# Mutational analysis of a nanobody designed against a Chryseobacterium peptidase

The target was a peptidase from Chryseobacterium, possibly represented by a single domain. The site spanned several strands, bearing both charged and hydrophobic side chains, and their neighbouring loops.

Target sequence: MTKINITAKIEKNGESFLFYINIFNISEETLKFNLSNNTGGLARETIHLYDKNKNRLNKGVSYMTPINNVTSLTSIETGESTQVILKANLEEIENDLFLEFKGANFNVKKDKTYYFQIEYLDTKSDMIPFNID

Starting nanobody (VHH) sequence: QVQLQESGGGLEQPGGSLRLSCATSGVTISKLDTGWYRQAPGKQRELVATFSRHGDTDYADFVEGRFTISRDNAKNTVYLQMNGLRPEDTAVYYCHAGILISRWGEQEHYWGQGTQVTVSS

The predicted pose of the binder on its target:
Amino acid sequence: MTKINITAKIEKNGESFLFYINIFNISEETLKFNLSNNTGGLARETIHLYDKNKNRLNKGVSYMTPINNVTSLTSIETGESTQVILKANLEEIENDLFLEFKGANFNVKKDKTYYFQIEYLDTKSDMIPFNID
Amino acid sequence: QVQLQESGGGLEQPGGSLRLSCATSGVTISKLDTGWYRQAPGKQRELVATFSRHGDTDYADFVEGRFTISRDNAKNTVYLQMNGLRPEDTAVYYCHAGILISRWGEQEHYWGQGTQVTVSS
């Protein structure tokens, strides 16, 4: 009953990271999704981060807008895909470093490898390695 | 302690333009997550645009490229440039600021008193 396949790619862009998430409709029906992160809800609900030993990191809650709009659903036809881009910034608070998305944050360390994974509708992407330099 | 004061609303013709201003005090604006919201009579307040403390912007779908949010750190002010105004843009527009109190998501929200935008039909 798997209806979608999810892949991800990560790019560093200056002091930020861009997470390109592709969602493929592999079912025989048009699917509709709420894929907005305008309020931070998508990141909070879907992102997992793991250390080099693949232990899941605790997920904090970052700034979220106080009001959610009624959002348009994204329609994906059979055999088609859509892309969502999530952006994170490195934020130093006191002596700790955080990888911060709108809605979610993770305590990280410089010069370490982490794995990114997105989970949506009970479907997980592969764990994608990336480095905090 | 954080205070927000909106200005720049008024009456406009369809297709016209207005620029809303939100002066902030009590904290340096670059430490705030800011945004514009609107509420038409009988409707729920809704997000129009956001300007994060990191400089990232987001817009509601209905904006359709007509509005631009910006921030002037020196003036401690966030703006909403509104072009291509339509009668359905008629609403009270509110400035909002958010502050994270803890790294685990506790946050405070501050609202201005609103400025009326009216677009004639």

All structures and effects on binding described here were computed, not measured. Residues are numbered sequentially along each chain rather than by an antibody convention. Each nanobody mutant was compared with the baseline, the best design up to that point.

## 1. His54→Tyr

In the starting design, His54 of CDR2 lay against target Asn89 and hydrogen-bonded to Glu91. Tyrosine was predicted to be severely damaging. The mutant could not be placed reliably, but the larger ring may have disturbed a closely spaced polar contact.

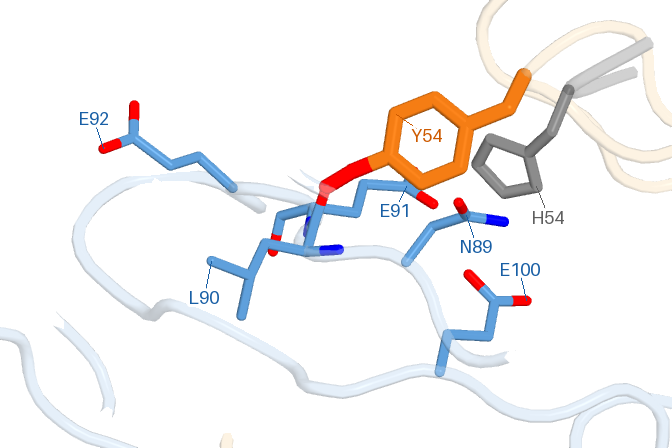
His54→Tyr near target Asn89, Glu91 and Glu100, with the old side chain gray, the new one orange and target residues blue. Each close-up shows one of several predicted models, with close polar atoms joined by dashes; the text follows the consensus of the predictions, so the two can differ.

## 2. Asp56→Phe

Asp56, also in CDR2, formed a salt bridge with target Lys87. Phenylalanine brought a large predicted loss. Its contacts were uncertain, although removing the lysine's charge partner was a plausible cause.

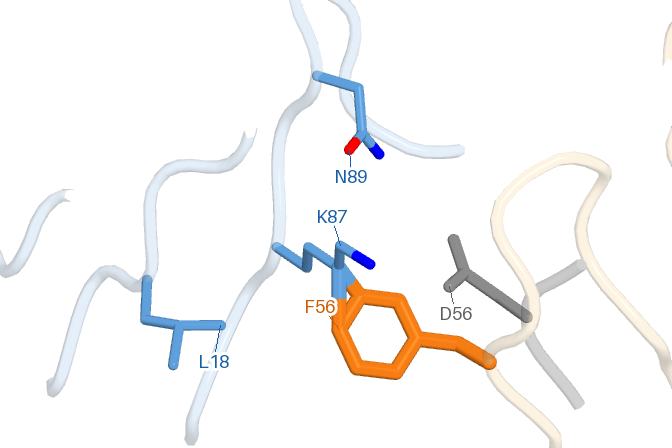
Asp56→Phe beside target Leu18, Lys87 and Asn89.

## 3. Arg103→Ala

Arg103 of CDR3 rested on target Phe98. Truncation to alanine was predicted to be damaging. No dependable binding geometry emerged, but a methyl group probably could not match arginine's reach.

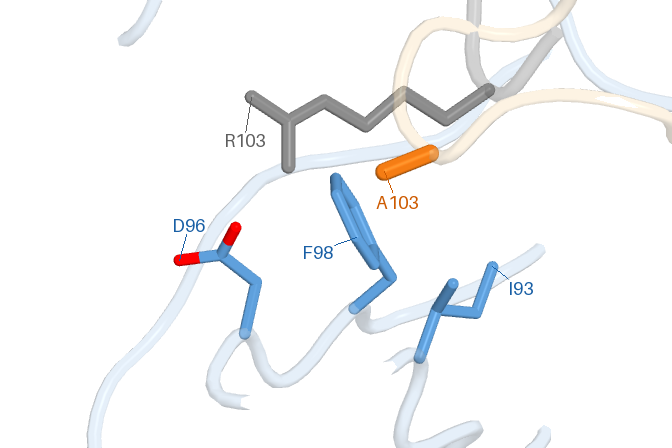
Arg103→Ala with target Ile93, Asp96 and Phe98.

## 4. His54→Ser

Serine put a small polar group where His54 had met target Asn89 and Glu91. The predicted loss was large, and the mutant's placement was unresolved. Since both a larger and a smaller hydroxyl-bearing residue fared badly, the position may have depended on histidine's particular geometry.

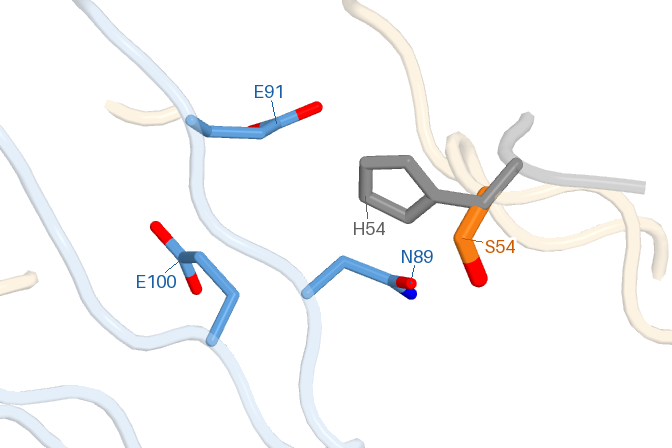
His54→Ser near target Asn89, Glu91 and Glu100.

## 5. Asp58→Asn

Asp58 of CDR2 was salt-bridged to target Lys102. Its neutral amide counterpart was predicted to be strongly damaging. The complex was too uncertain to interpret, but the similar size of the two side chains pointed to charge as the cause.

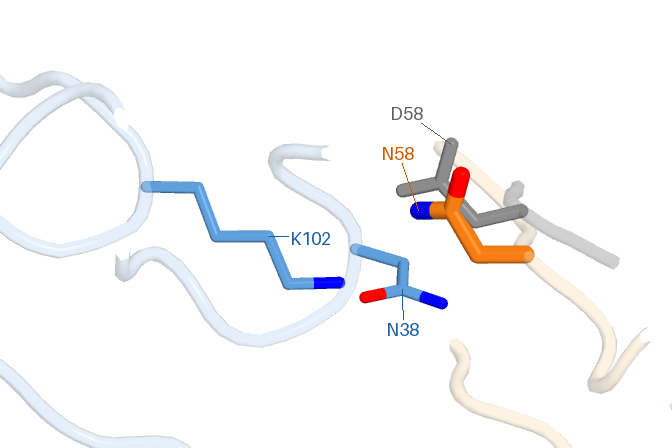
Asp58→Asn beside target Asn38 and Lys102.

## 6. Arg103→Leu

Leucine replaced the arginine lying against target Phe98 with a branched hydrocarbon. A predicted loss followed. With no trustworthy model of the complex, this only suggested that hydrophobicity alone was insufficient here.

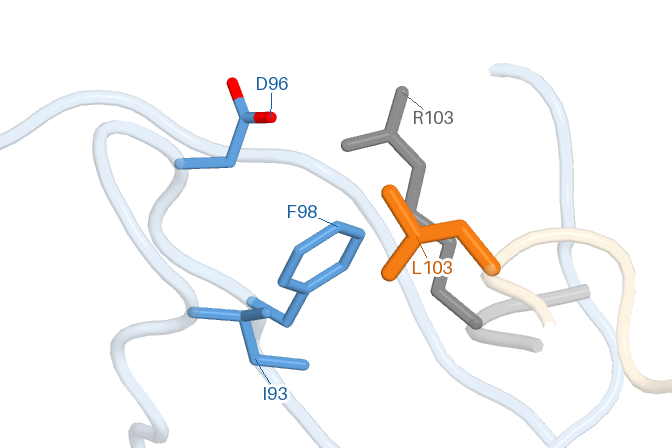
Arg103→Leu with target Ile93, Asp96 and Phe98.

## 7. Arg103→Pro

The same neighbour of target Phe98 was changed to proline, which constrains the backbone. This was predicted to be damaging. Its contacts could not be established, and loss of the long, charged side chain may have mattered as much as any distortion of the loop.

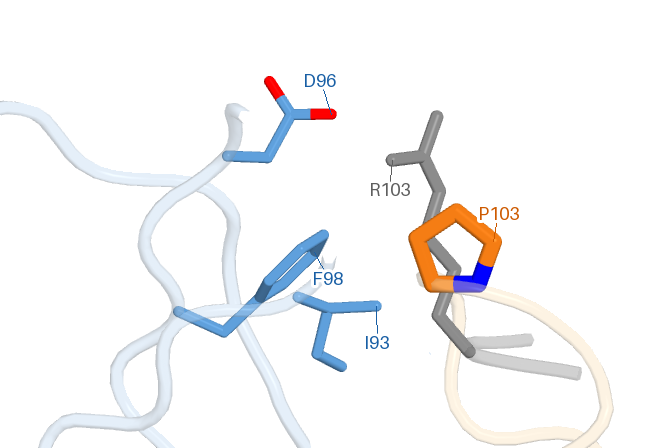
Arg103→Pro near target Ile93, Asp96 and Phe98.

## 8. Arg103→Tyr

Tyrosine introduced an aromatic ring where Arg103 had contacted target Phe98. The result was a large predicted loss. No reliable structure explained why it cost more than the other replacements, though a rigid ring may have been harder to accommodate.

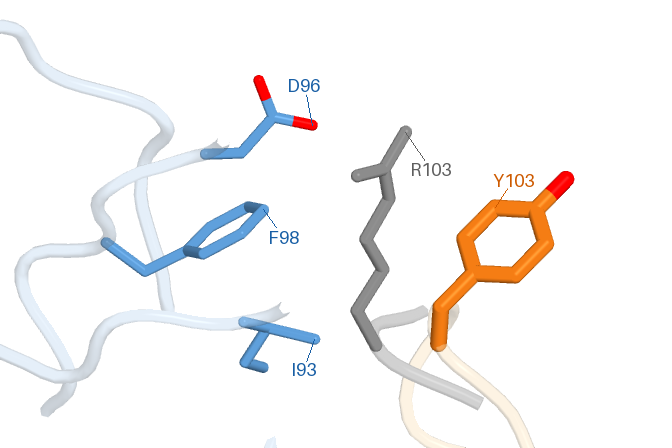
Arg103→Tyr, superimposed on the earlier design's pose, with target Ile93, Asp96 and Phe98.

## 9. Arg53→Lys

Arg53 of CDR2 formed a salt bridge with target Glu100. Lysine preserved the charge yet was predicted to be damaging, so the starting design remained the baseline. The mutant's orientation was uncertain; arginine's longer reach and broader hydrogen-bonding group may have been needed.

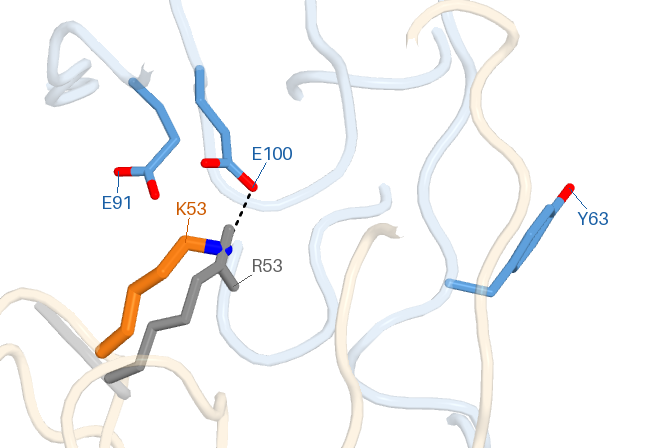
Arg53→Lys among target Tyr63, Glu91 and Glu100.

## 10. Gln107→Phe

Gln107 of CDR3 touched target Tyr63 and hydrogen-bonded to the backbone of Met64. Phenylalanine was predicted to be advantageous and was carried forward.

Phe107 gave up both contacts and instead lay against Met64, whose flexible, sulfur-containing side chain suits an aromatic partner. Elsewhere, binder Asp33 shifted from target Tyr63 to Met64, Leu47 met target Thr39, Tyr59 gained a backbone hydrogen bond to target Asn38, and Leu100 left target Ser62. The gain may therefore have reflected both local hydrophobic packing and wider resettling.

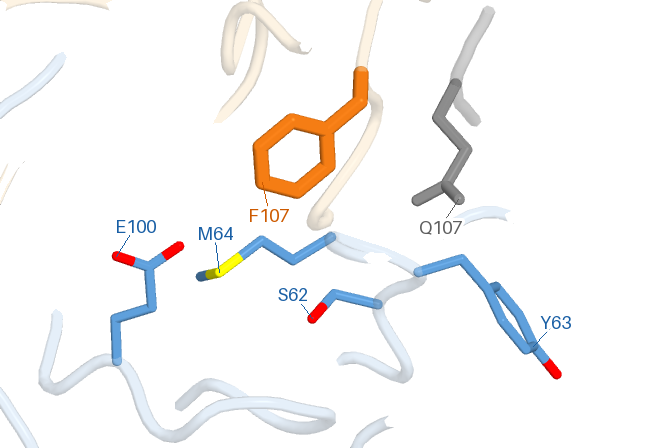
Gln107→Phe with target Ser62, Tyr63, Met64 and Glu100.

## 11. Gly105→Tyr

Gly105 of CDR3 made only glancing contact with target Ser62 and Asn105. Tyrosine produced a large predicted gain and joined Phe107 in the baseline.

The new side chain lay among target Ser62, Ile93, Phe98, Glu100 and Asn105, and hydrogen-bonded to Glu100. It appeared to fill a vacant space, with the ring covering hydrophobic surface and the hydroxyl suiting the carboxylate. In CDR2, His54 gained a hydrogen bond to target Glu100, and Asp56 gained one to Asn89. Binder Asp33 and Leu47 lost their newly acquired contacts, and Asp61 lost a hydrogen bond to the backbone of target Ser72.

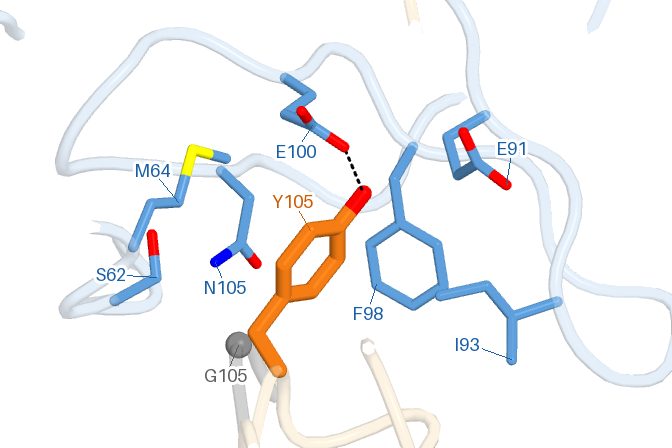
Gly105→Tyr among target Ser62, Ile93, Phe98, Glu100 and Asn105.

## 12. Tyr105→Leu

Leucine replaced the tyrosine that spanned this patch and bonded to target Glu100. The mutation was predicted to be severely damaging. Leu105 still reached target Ile93, Phe98 and Asn105 but not Ser62 or Glu100, and binder His54 also lost its bond to Glu100. Hydrophobic contact thus seemed to supply only part of tyrosine's contribution.

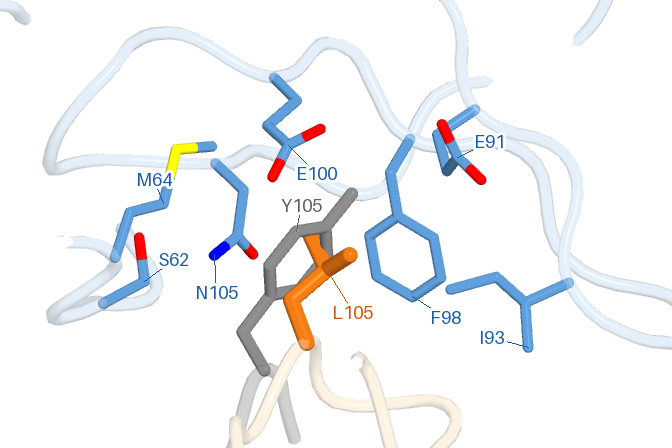
Tyr105→Leu among target Ser62, Ile93, Phe98, Glu100 and Asn105.

## 13. His109→Asn

In the baseline, His109 of CDR3 hydrogen-bonded to the backbone of target Tyr63 and rested against Pro66. Asparagine incurred a large predicted loss. It kept the proline contact but not the hydrogen bond, perhaps because its amide fell short of the backbone.

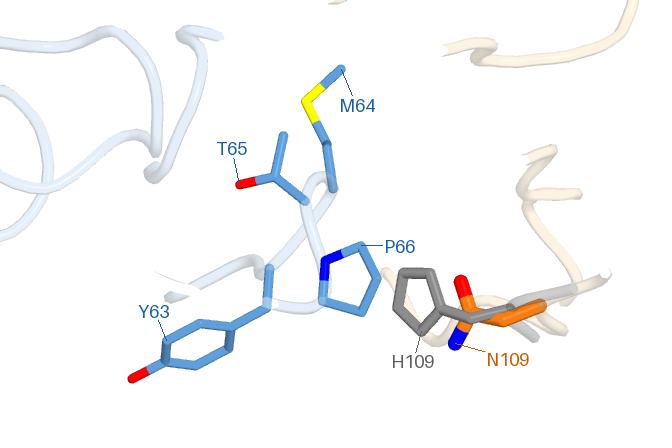
His109→Asn beside target Tyr63, Met64, Thr65 and Pro66.

## 14. Asp56→Ser

Binder Asp56 now combined packing and a salt bridge at target Lys87 with a hydrogen bond to Asn89. Serine was predicted to be highly damaging. It only grazed Lys87 and made neither polar interaction. Together with the phenylalanine mutant, this suggested a need for the carboxylate.

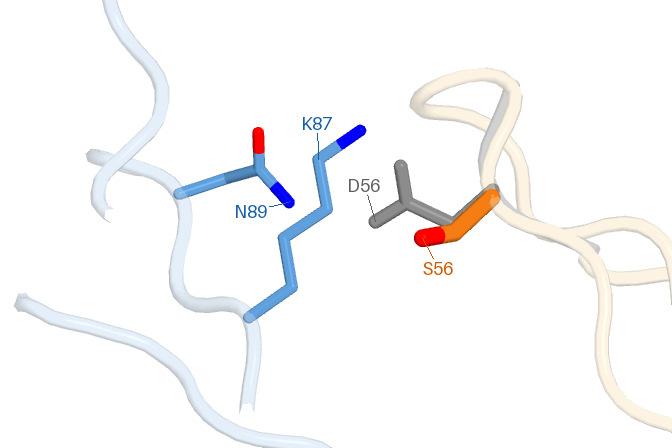
Asp56→Ser with target Lys87 and Asn89.

## 15. Tyr59→Leu

Tyr59 of CDR2 hydrogen-bonded through its backbone to target Asn38. Leucine was predicted to be tolerated, with essentially no change, and the baseline kept tyrosine. The bond persisted, presumably because it depended little on the side chain.

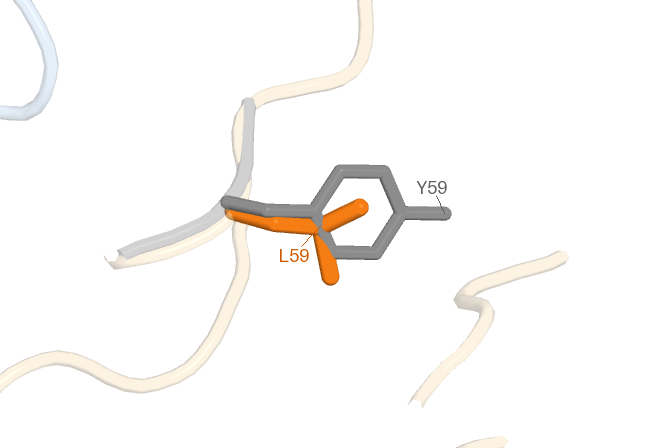
Tyr59→Leu, with no target residue close enough to be drawn.

## 16. His109→Val

Valine placed a short, branched side chain where His109 had engaged the target's Tyr63 backbone and Pro66. The predicted loss was large. Val109 made neither contact and merely brushed Thr65. Binder Tyr37 and His96 also left Pro66, and His54 lost its bond to target Glu100. New hydrogen bonds from binder Asp61 to the target Ser72 backbone and from His96 to Thr65 apparently could not compensate.

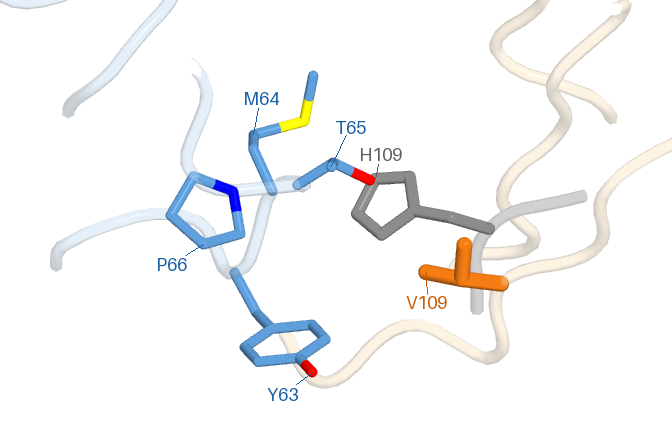
His109→Val beside target Tyr63, Met64, Thr65 and Pro66.

## 17. His109→Tyr

Tyrosine enlarged the ring that met the target's Tyr63 backbone and Pro66. This was predicted to be strongly damaging. Tyr109 leaned on Tyr63 without the hydrogen bond or the proline contact. Binder Phe107 moved from target Met64 to Tyr63, which Asp33 also touched, and Asp61 regained its bond to the target Ser72 backbone. All three replacements had lost the Tyr63 backbone bond, suggesting that histidine's size and nitrogen placement suited it.

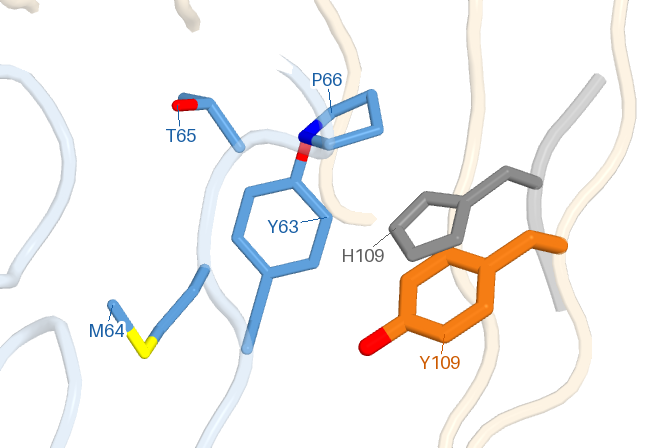
His109→Tyr beside target Tyr63, Met64, Thr65 and Pro66.

## 18. Arg103→Leu

This mutation recurred in a baseline where Arg103 lay against target Ile93 and formed a salt bridge with Asp96. It gave a large predicted loss and was not retained. Leu103 contacted Ile93 and Phe98, but the salt bridge disappeared, as did the hydrogen bond from binder Tyr105 to target Glu100. Nonpolar contact again seemed a poor substitute for arginine's combined length and charge.

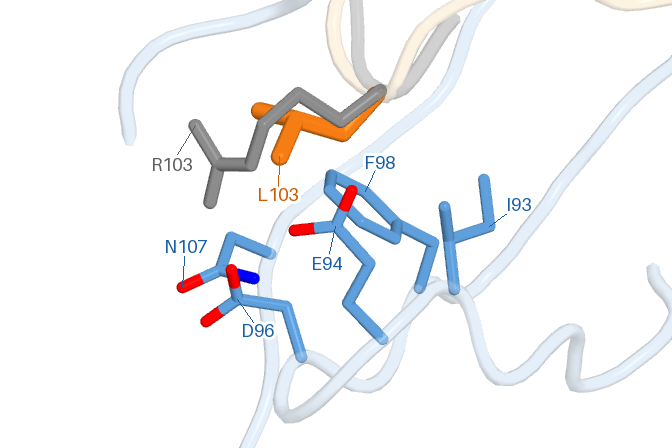
Arg103→Leu with target Ile93, Glu94, Asp96, Phe98 and Asn107.

## The best design and the target's preferences

The best design carried Gln107→Phe and Gly105→Tyr, with a large predicted gain over the start and a confidently modelled interface.

Final sequence: QVQLQESGGGLEQPGGSLRLSCATSGVTISKLDTGWYRQAPGKQRELVATFSRHGDTDYADFVEGRFTISRDNAKNTVYLQMNGLRPEDTAVYYCHAGILISRWYEFEHYWGQGTQVTVSS

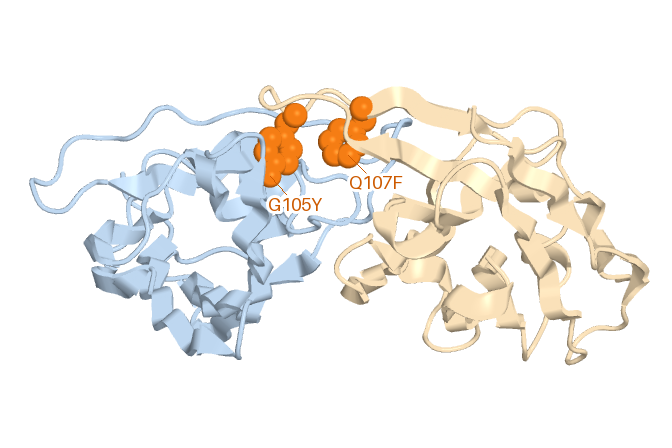
The whole final complex, with the target pale blue, the binder pale orange, and Phe107 and Tyr105 as orange spheres.

In CDR3, the predictions favored tyrosine at 105, covering target Ile93 and Phe98 while bonding to Glu100, and phenylalanine at 107 against target Met64. They also favored histidine at 109 for the target's Tyr63 backbone and Pro66, and arginine at 103 near target Asp96.

In CDR2, they favored closely matched polar groups: Arg53 and His54 facing target Glu91 and Glu100, and aspartates at 56 and 58 facing target Lys87 and Lys102. Position 59, which bonded through its backbone, accepted leucine. Framework Tyr37, Arg45 and Trp111 covered the target loop at Pro66 and Ile67, although their importance was untested.

The predictions argued against neutralizing the salt bridges, exchanging Arg53 for lysine, resizing His54 or His109, or reducing Tyr105 to a purely hydrophobic residue. Added aromatic bulk was favored where it met available nonpolar surface, at 105 and 107, and disfavored where it displaced the histidines or charged residues at 54, 56, 103 and 109.